User: On UPF0125 protein HD_1828 from Haemophilus ducreyi, the residue that catches my eye is an arginine on an exposed loop, with a leucine on one side and an isoleucine on the other. An antibody Fv is modelled against that patch, and I want to learn what each change does there. Here are the sequences.
Target: MVSESSQIVVEIIYAYPDQYFLKKISLDQPTTIQNVILQSGILAKYTEIDLRINKVGIFSRPAKLTDYVAHGDRIEIYRPLVADPKEIRRKRAAEQAQKA
Starting template, HC then LC: VH: QVQLLESGAVLARPGTSVKISCKASGFSISDYDIHWVKQRPGQGLEWIGGNEKKFGKIMYDPKFQGRVTITADTSTSTVFMELSSLRSEDTAVYYCARVDFLSFAYWGQGTLVTVSS VL: DIQMTQSPSSLSASVGDRVTITCKASQDVLLSLSWYQQKPEKAPKSLIYYIINLADGVPSRFSGSGSGTDYTLTISSLQPEDFATYYCLQSAESPFTFGGGTKVEIK

The two are predicted to dock like this:
Amino acid sequence: MVSESSQIVVEIIYAYPDQYFLKKISLDQPTTIQNVILQSGILAKYTEIDLRINKVGIFSRPAKLTDYVAHGDRIEIYRPLVADPKEIRRKRAAEQAQKA
Amino acid sequence: QVQLLESGAVLARPGTSVKISCKASGFSISDYDIHWVKQRPGQGLEWIGGNEKKFGKIMYDPKFQGRVTITADTSTSTVFMELSSLRSEDTAVYYCARVDFLSFAYWGQGTLVTVSS
Amino acid sequence: DIQMTQSPSSLSASVGDRVTITCKASQDVLLSLSWYQQKPEKAPKSLIYYIINLADGVPSRFSGSGSGTDYTLTISSLQPEDFATYYCLQSAESPFTFGGGTKVEIK
């Protein structure tokens, strides 16, 4: 059994237009990005997150869910690059209105 | 309280169509994806398809070869699955389910479709 | 398509036994792995979503683990009401695919 004196502290962040989720998590064992995300409760709180479209990174660099985190890392869940269908319809309507 | 209530059992002849309803209560079907799952007697679960709002379309397992159509009526809080050109291997229980967290959190009670001459 | 290989297809166990069921995916499922319990003549019931999270009302003797392509459902001390068929599901990629099922029977 390993002593608990070795702690890794990381942050997890998910930002959206008017606010963001930021949580510090203390880890007493080597932990993957996947397990940090699962422990954080972020997926239960923000049901719109879908890792098929929301990519994950550390300090603005892409990262794999199986990568281990280091002390001081900030795990970032990014907003999708492709707008939802309502945004696409709104853009098309605006483009039609602007033709001259 | 979330509930999904499916339409009753159907006896159908080969080559015809069946349309199964799934009435939702306790939530708005405009806010959640409803998917359909098939189970042949004594066999496992098989995904058919469902609405994927994040992709703006309804997705189908290609092995149904365009024989399945999923529709919704928000005024009655009901999702439908229509299966056409019925074959004997379509005899199965058909479940609707609500998707939460990319999993099937709530299930209908199932609709038995029996296809026989 | 992602293939899900569930094993064993059946097992016999006694009340109090530790039961382990595995699913292997043909590729990474991006946390989108869930487990279901089904009793005869009943609809499936959600047990676990996102690999490890217990669905509401599911007893703590159920647990999930895994990452990448290898996933496990564990029942720490089997109870009489746990004799059922269990399925994994990947929902990372359409078409969604279930494992073939594991029937847990009384020894």
How does the template meet that arginine?

Advisor: The arginine is R52, and HC E52 in CDR-H2 pairs with it through a salt bridge. Next door, HC K54 does the same with target D50 and also hydrogen-bonds to the backbone of E48, while HC F55 lies on R52 and I53. In CDR-H3, HC F101 covers L43, A44 and T47, and HC L102 rests on D50. The LC brings mostly greasy contacts: L30 on L65, L31 on Q34, L38 and L51, Y50 on L43, and I52 on L38. Binder residues carry an HC or LC label, and numbering simply runs along each chain. Both the structures and the outcomes we discuss are computed at the binding interface, not measured. A variant replaces the template only if it is predicted to be better.

User: Take HC I to T at position 58 together with LC S to F at position 32. Does this pair make the binder–target association less stable?

Advisor: Yes, the association is predicted to become less stable. The template stays. Neither original residue, I58 in CDR-H2 or S32 in CDR-L1, has a steady contact with the target. The variant's placement is too uncertain to read new contacts from, so the contacts don't explain the loss, and the two changes can't be separated.

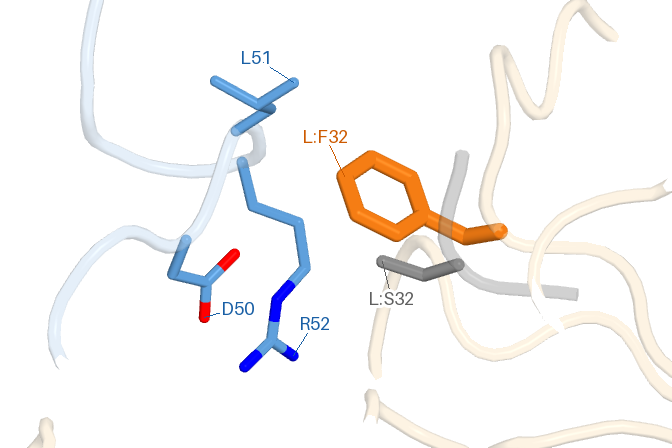
LC S to F at position 32, near target D50, L51 and R52, with the old side chain gray, the new one orange and the target's residues blue. Each close-up shows one of several predicted models, with close polar atoms joined by dashes; the text follows the consensus of the predictions, so the two can differ.

User: Next, HC F to Y at position 101 with LC I to V at position 51. Does this variant hold on to the target more tightly?

Advisor: Seemingly not; its predicted grip stays similar, so the template is unchanged. HC F101 covers L43, A44 and T47; Y101 keeps A44 and T47 but drops L43, and the whole pose shifts a little. LC I51, in CDR-L2, makes only a glancing contact with Q34, which V51 loses. Tyrosine keeps the aromatic ring, which may be why so little changes.

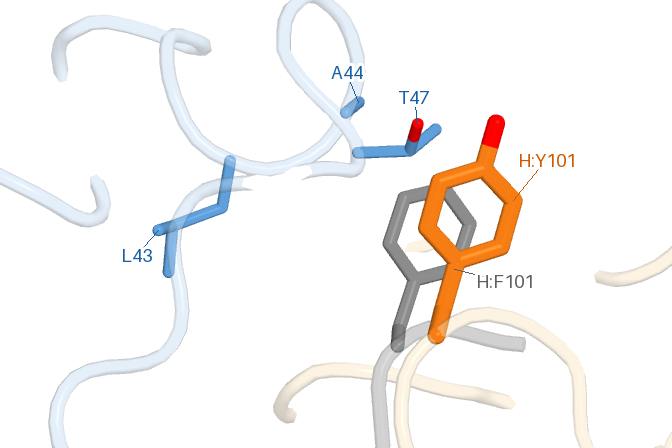
HC F to Y at position 101, beside target L43, A44 and T47.

User: Tell me whether the variant with HC L to E at position 102 and LC S to D at position 91 gains or loses affinity for the target.

Advisor: It loses affinity, by a large predicted margin, and the template stays. HC L102 sits against D50, and LC S91 in CDR-L3 just grazes R52. The model finds no trustworthy placement for either new side chain. One likely factor is charge: E102 would bring a negative group towards D50, which is also negative. D91's share is unknown.

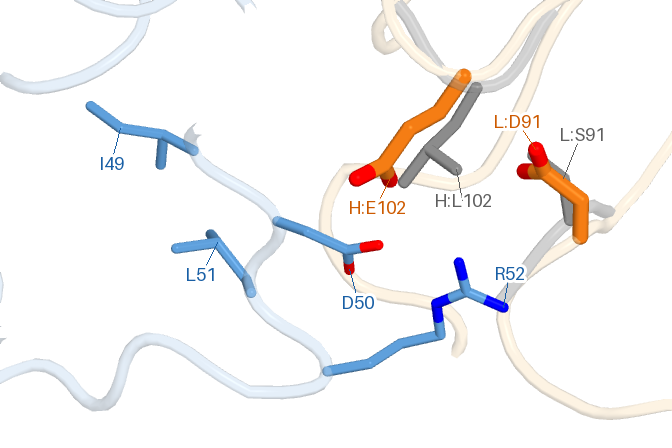
HC L to E at position 102 and LC S to D at position 91, laid onto the template's pose near target D50, L51 and R52.

User: Back to CDR-H3: HC F to L at position 101, with LC A to Y at position 92. Is the association less stable?

Advisor: Yes, it is predicted to be less stable, and the template carries on. The phenylalanine's contacts with L43, A44 and T47 can't be confirmed for L101, nor can the slight touch of LC A92 on R52 be confirmed for Y92. Leucine is greasy but has no ring, so it may cover this patch less well. The bulkier tyrosine in CDR-L3 could equally be to blame.

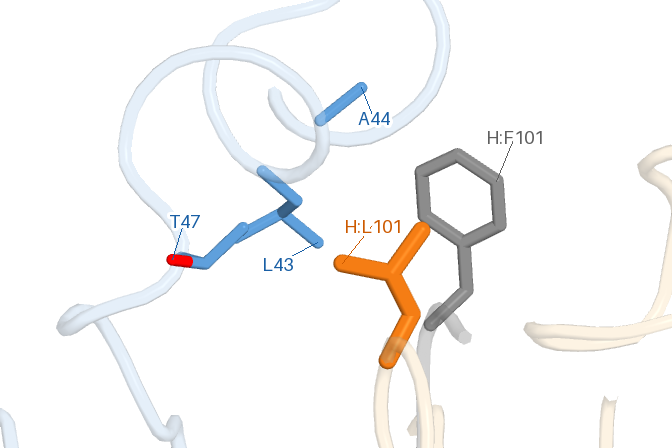
HC F to L at position 101, beside target L43, A44 and T47.

User: What about LC I to R at position 52 with LC A to P at position 92? Does that variant hold on more tightly?

Advisor: Seemingly not; its grip is predicted to loosen, and the template stays. LC I52, in CDR-L2, lies on target L38, a greasy partner. R52 of the LC, not to be confused with the target's own R52, has no reliable position in the model. Putting a charge where a greasy side chain met leucine probably costs something, though P92 changes CDR-L3 at the same time.

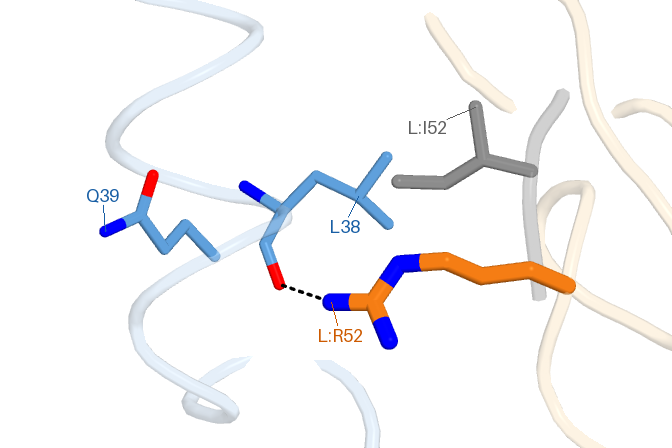
LC I to R at position 52, near target L38 and Q39.

User: Now HC L to Y at position 102 and LC L to F at position 31. Does the variant gain or lose affinity?

Advisor: It loses affinity, and the predicted drop is large. The template is kept. HC L102 touches D50, while LC L31 in CDR-L1 reaches Q34, L38 and L51. Neither replacement settles into a dependable pose. Both are bulkier, ring-bearing side chains, so crowding is a reasonable guess, but the pair doesn't show which one matters more.

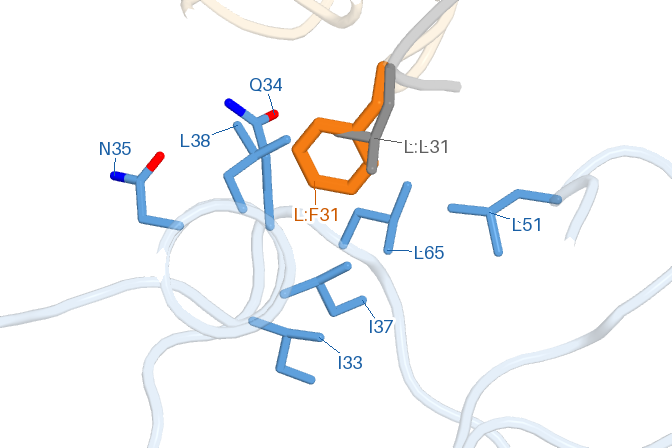
LC L to F at position 31, laid onto the template's pose among target Q34, L38 and L51.

User: Try HC F to R at position 101 with LC A to H at position 55. Does this make the association less stable?

Advisor: No, the association is predicted to become more stable, and this variant becomes the template. R101 keeps the contacts with A44 and T47, gives up L43, and adds a hydrogen bond from its side chain to the backbone of A44. That polar reach, which phenylalanine lacks, may account for the gain. LC position 55, in CDR-L2, has no steady target contact before or after, so any part it plays is not visible.

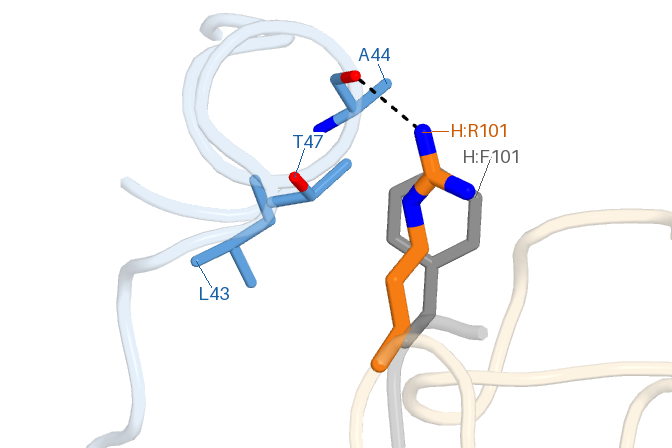
HC F to R at position 101, beside target L43, A44 and T47.

User: On that new template, take HC L to Q at position 102 and LC A to E at position 92. Does the variant hold on more tightly?

Advisor: Seemingly not; its predicted grip loosens greatly, and the R101 template remains. L102 rests on D50, and A92 only brushes R52. No contact of Q102 or E92 can be read with confidence. Glutamine is close to leucine in size but polar, so losing a greasy surface may hurt here. E92 could contribute too, even though its charge is opposite to that of R52.

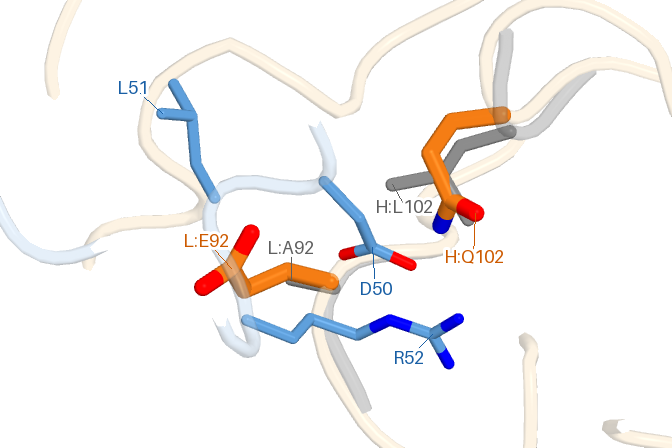
HC L to Q at position 102 and LC A to E at position 92, laid onto the template's pose near target D50, L51 and R52.

User: Does the variant with HC L to F at position 102 and LC Y to Q at position 49 gain or lose affinity?

Advisor: It loses affinity, again by a wide predicted margin, and the template doesn't move. F102 is greasy like the leucine it replaces, yet its place against D50 is not recovered. Its larger, flat ring may simply not fit. LC Y49, a framework residue, has a faint contact with A44 that can't be traced for Q49, so part of the loss may come from there.

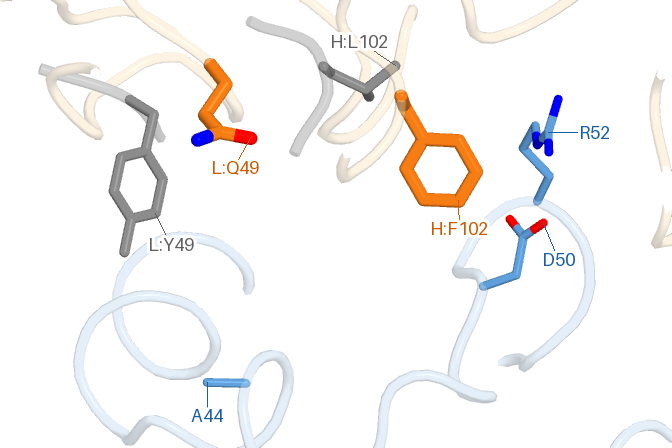
HC L to F at position 102 and LC Y to Q at position 49, near target A44, D50 and R52.

User: LC S to F at position 32 returns, now with HC I to S at position 34. Is the association less stable?

Advisor: No, it is predicted to be more stable, and this variant is the new template. F32 now lies on L51 and R52, where S32 made no steady contact. HC position 34, in CDR-H1, touches nothing steadily before or after. Elsewhere, R101 adds a hydrogen bond to the backbone of L43 and HC L102 reaches R52, while LC L30 leaves L65 and L31 leaves I37. The greasy ring plausibly helps by covering L51. The same F32 came with a worse result beside T58 on the first template, so its value may depend on its surroundings.

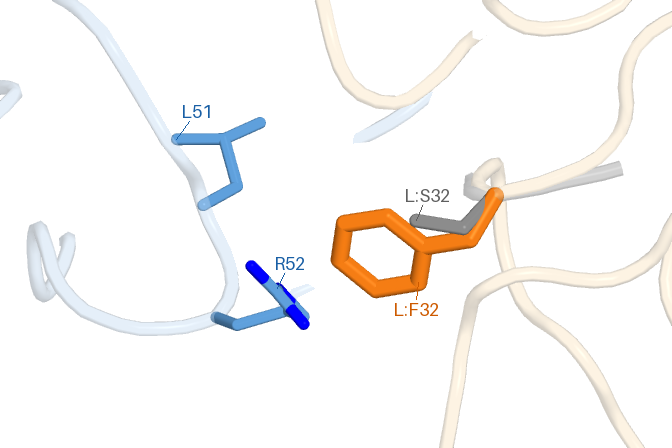
LC S to F at position 32, near target L51 and R52.

User: From there, HC R to G at position 101 with LC Y to H at position 50. Does this variant hold on more tightly?

Advisor: Seemingly not; its grip is predicted to loosen severely, and the template stays. R101 hydrogen-bonds to the backbone of L43 and A44 and covers A44 and T47. Glycine has no side chain to do any of that. LC Y50, in CDR-L2, lies on L43, and H50 has no dependable pose there. Both sites face the same corner of the target, so the damage can't be divided between them.

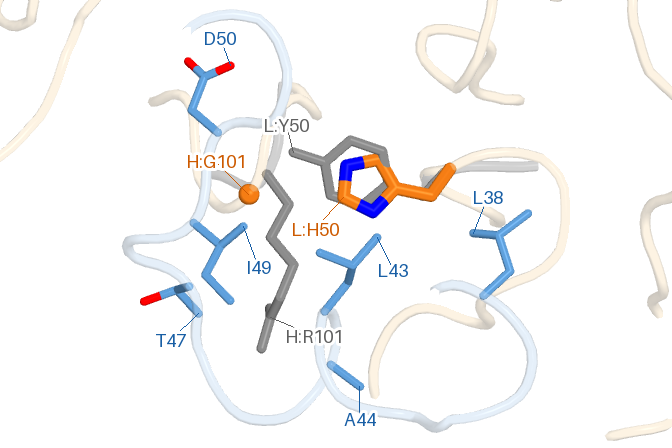
HC R to G at position 101 and LC Y to H at position 50, laid onto the template's pose near target L38, L43, A44 and T47.

User: Suppose HC R to H at position 101 is joined by HC L to Q at position 102. Gain or loss of affinity?

Advisor: A loss of affinity, and a large one by prediction, so the template holds. The arginine's hydrogen bonds to L43 and A44, and the leucine's contacts with D50 and R52, all give way to placements too uncertain to interpret. Histidine is shorter than arginine and mostly uncharged at neutral pH, so it may serve this spot less well. Q102 also came with a large loss earlier, beside a different partner.

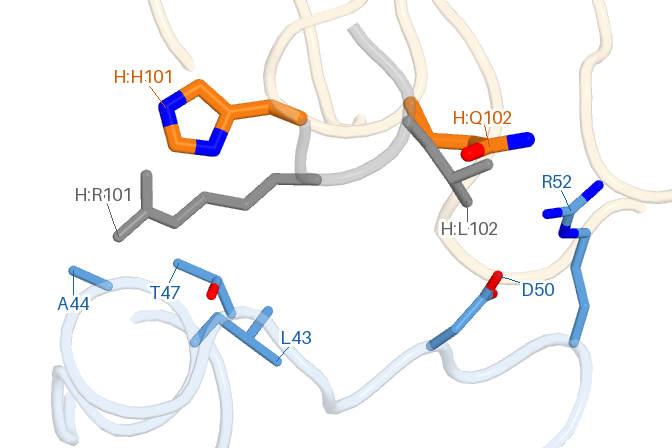
HC R to H at position 101 and HC L to Q at position 102, near target L43, A44, T47, D50 and R52.

User: In CDR-H2, HC K to M at position 54 with HC G to F at position 56. Does this make the association less stable?

Advisor: Yes, much less stable, according to the prediction, and the template is retained. K54 hydrogen-bonds to the backbone of E48 and lies against D50 and I53. Methionine is similar in length but has no charge to offer next to the acidic D50, a likely part of the loss. G56 has no steady contact, and adding a large ring there may also disturb the loop.

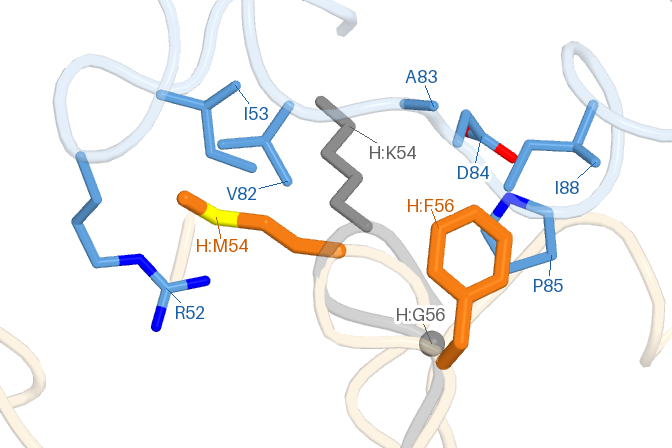
HC K to M at position 54 and HC G to F at position 56, laid onto the template's pose near target R52 and I53.

User: And LC L to K at position 31 with LC Y to E at position 50? Does the variant hold on more tightly?

Advisor: Seemingly not; the predicted grip is far looser, and the template is unchanged. L31 covers Q34, L38 and L51, and Y50 covers L43. Neither K31 nor E50 gets a believable placement. Both changes put charge against a mostly greasy surface, which probably suits it badly, but they arrive together, so neither can be blamed alone.

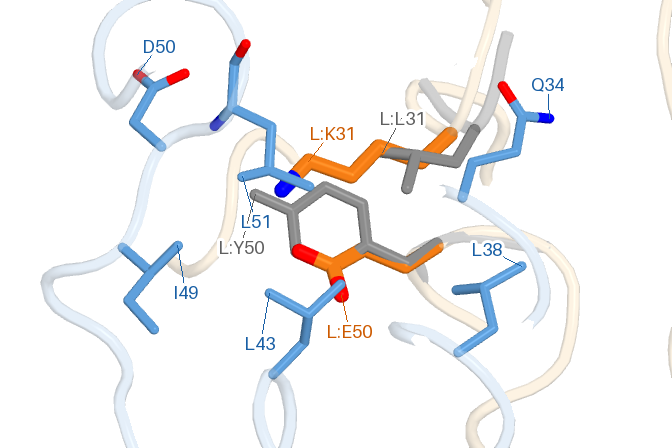
LC L to K at position 31 and LC Y to E at position 50, laid onto the template's pose near target Q34, L38, L43 and L51.

User: Does the variant with HC R to H at position 101 and LC F to A at position 32 gain or lose affinity?

Advisor: It is predicted to lose affinity, so the template stays. Here the contacts are legible. H101 still covers A44 and T47 and hydrogen-bonds to the backbone of L43, but the bond to A44 is gone. A32 no longer touches L51 or R52, and HC L102 also loses R52. Alanine is probably too small to reach what phenylalanine covers.

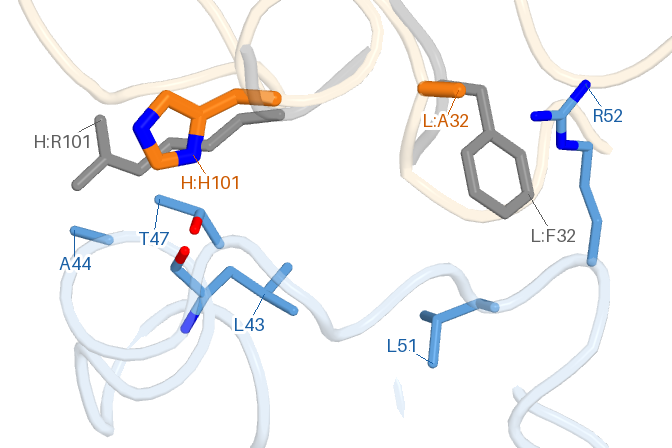
HC R to H at position 101 and LC F to A at position 32, near target L43, A44, T47, L51 and R52.

User: Consider HC V to I at position 99 with LC L to I at position 31. Is the association less stable?

Advisor: No, it is predicted to become more stable, and this variant takes over as the template. LC I31 keeps the leucine's contacts with Q34, L38 and L51. HC position 99, in CDR-H3, has no steady target contact with either residue. Both swaps keep a greasy side chain of similar size, which fits the preserved interface, but the contacts don't show where the gain comes from.

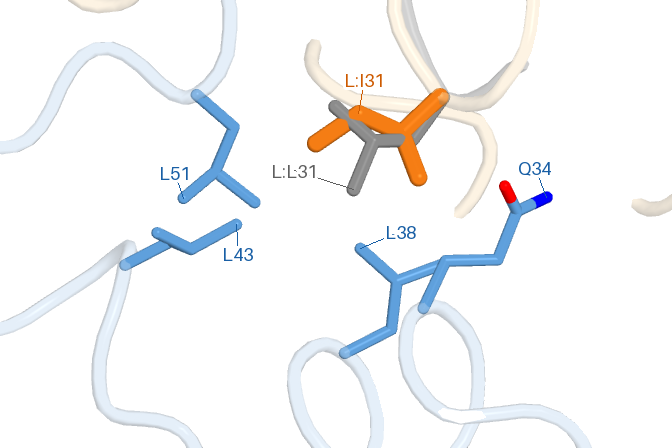
LC L to I at position 31, among target Q34, L38, L43 and L51.

User: On this template, HC R to H at position 101 with LC F to L at position 32. Does the variant hold on more tightly?

Advisor: Seemingly not; its predicted grip loosens a great deal, and the template is kept. H101 retains only a faint touch on T47, and L32 keeps R52 but lets go of L51. The pose shifts: HC K54 gains a salt bridge with D50, LC L30 finds L65 and LC I51 finds Q34, while I31 loses L38. Those gains evidently don't compensate, perhaps because the arginine's hydrogen bonds to L43 and A44 are both gone.

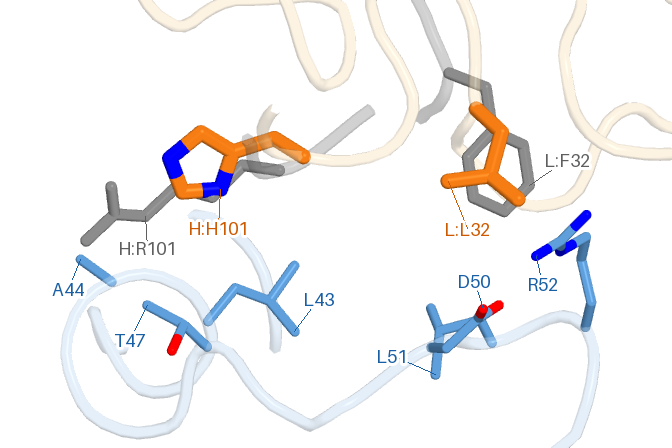
HC R to H at position 101 and LC F to L at position 32, near target L43, A44, T47, D50, L51 and R52.

User: Which design stands as the overall best, and how does it compare with the start?

Advisor: The variant with HC I99 and LC I31 does. It also carries HC S34 and R101 and LC F32 and H55, and it is predicted to bind far better than the starting design, with a confidently modelled interface. Whether it binds in reality is unknown.
Final design, HC then LC: VH: QVQLLESGAVLARPGTSVKISCKASGFSISDYDSHWVKQRPGQGLEWIGGNEKKFGKIMYDPKFQGRVTITADTSTSTVFMELSSLRSEDTAVYYCARIDRLSFAYWGQGTLVTVSS VL: DIQMTQSPSSLSASVGDRVTITCKASQDVLIFLSWYQQKPEKAPKSLIYYIINLHDGVPSRFSGSGSGTDYTLTISSLQPEDFATYYCLQSAESPFTFGGGTKVEIK

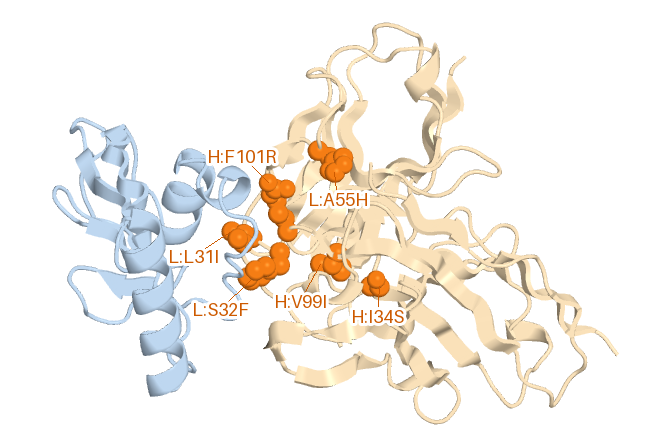
The whole final complex, with the target in pale blue, the binder in pale orange, and the side chains that differ from the start as orange spheres.

User: So what does this target want from a binder?

Advisor: The predictions favor a charged HC rim beside a greasy LC face. At HC 101 they favor arginine, which reaches the backbone of L43 and A44; phenylalanine and tyrosine come next, while leucine, glycine and histidine all appear in weaker variants. HC 102 seems to want leucine itself, since acidic, polar and aromatic replacements all come with large losses, though always alongside a second change. In CDR-H2, keep K54 for E48 and D50; E52 and F55, never varied, hold R52 in the final model.

On the LC, position 31 favors a branched greasy side chain, leucine or isoleucine, over phenylalanine or lysine. Position 32 favors phenylalanine over L51 and R52 in the later templates, with alanine and leucine looking weaker, though only ever tested beside H101. Keep Y50 on L43 and I52 on L38, and avoid charge at both. Position 92 is best left as alanine, with the caution that tyrosine, proline and glutamate there were each paired with another risky change.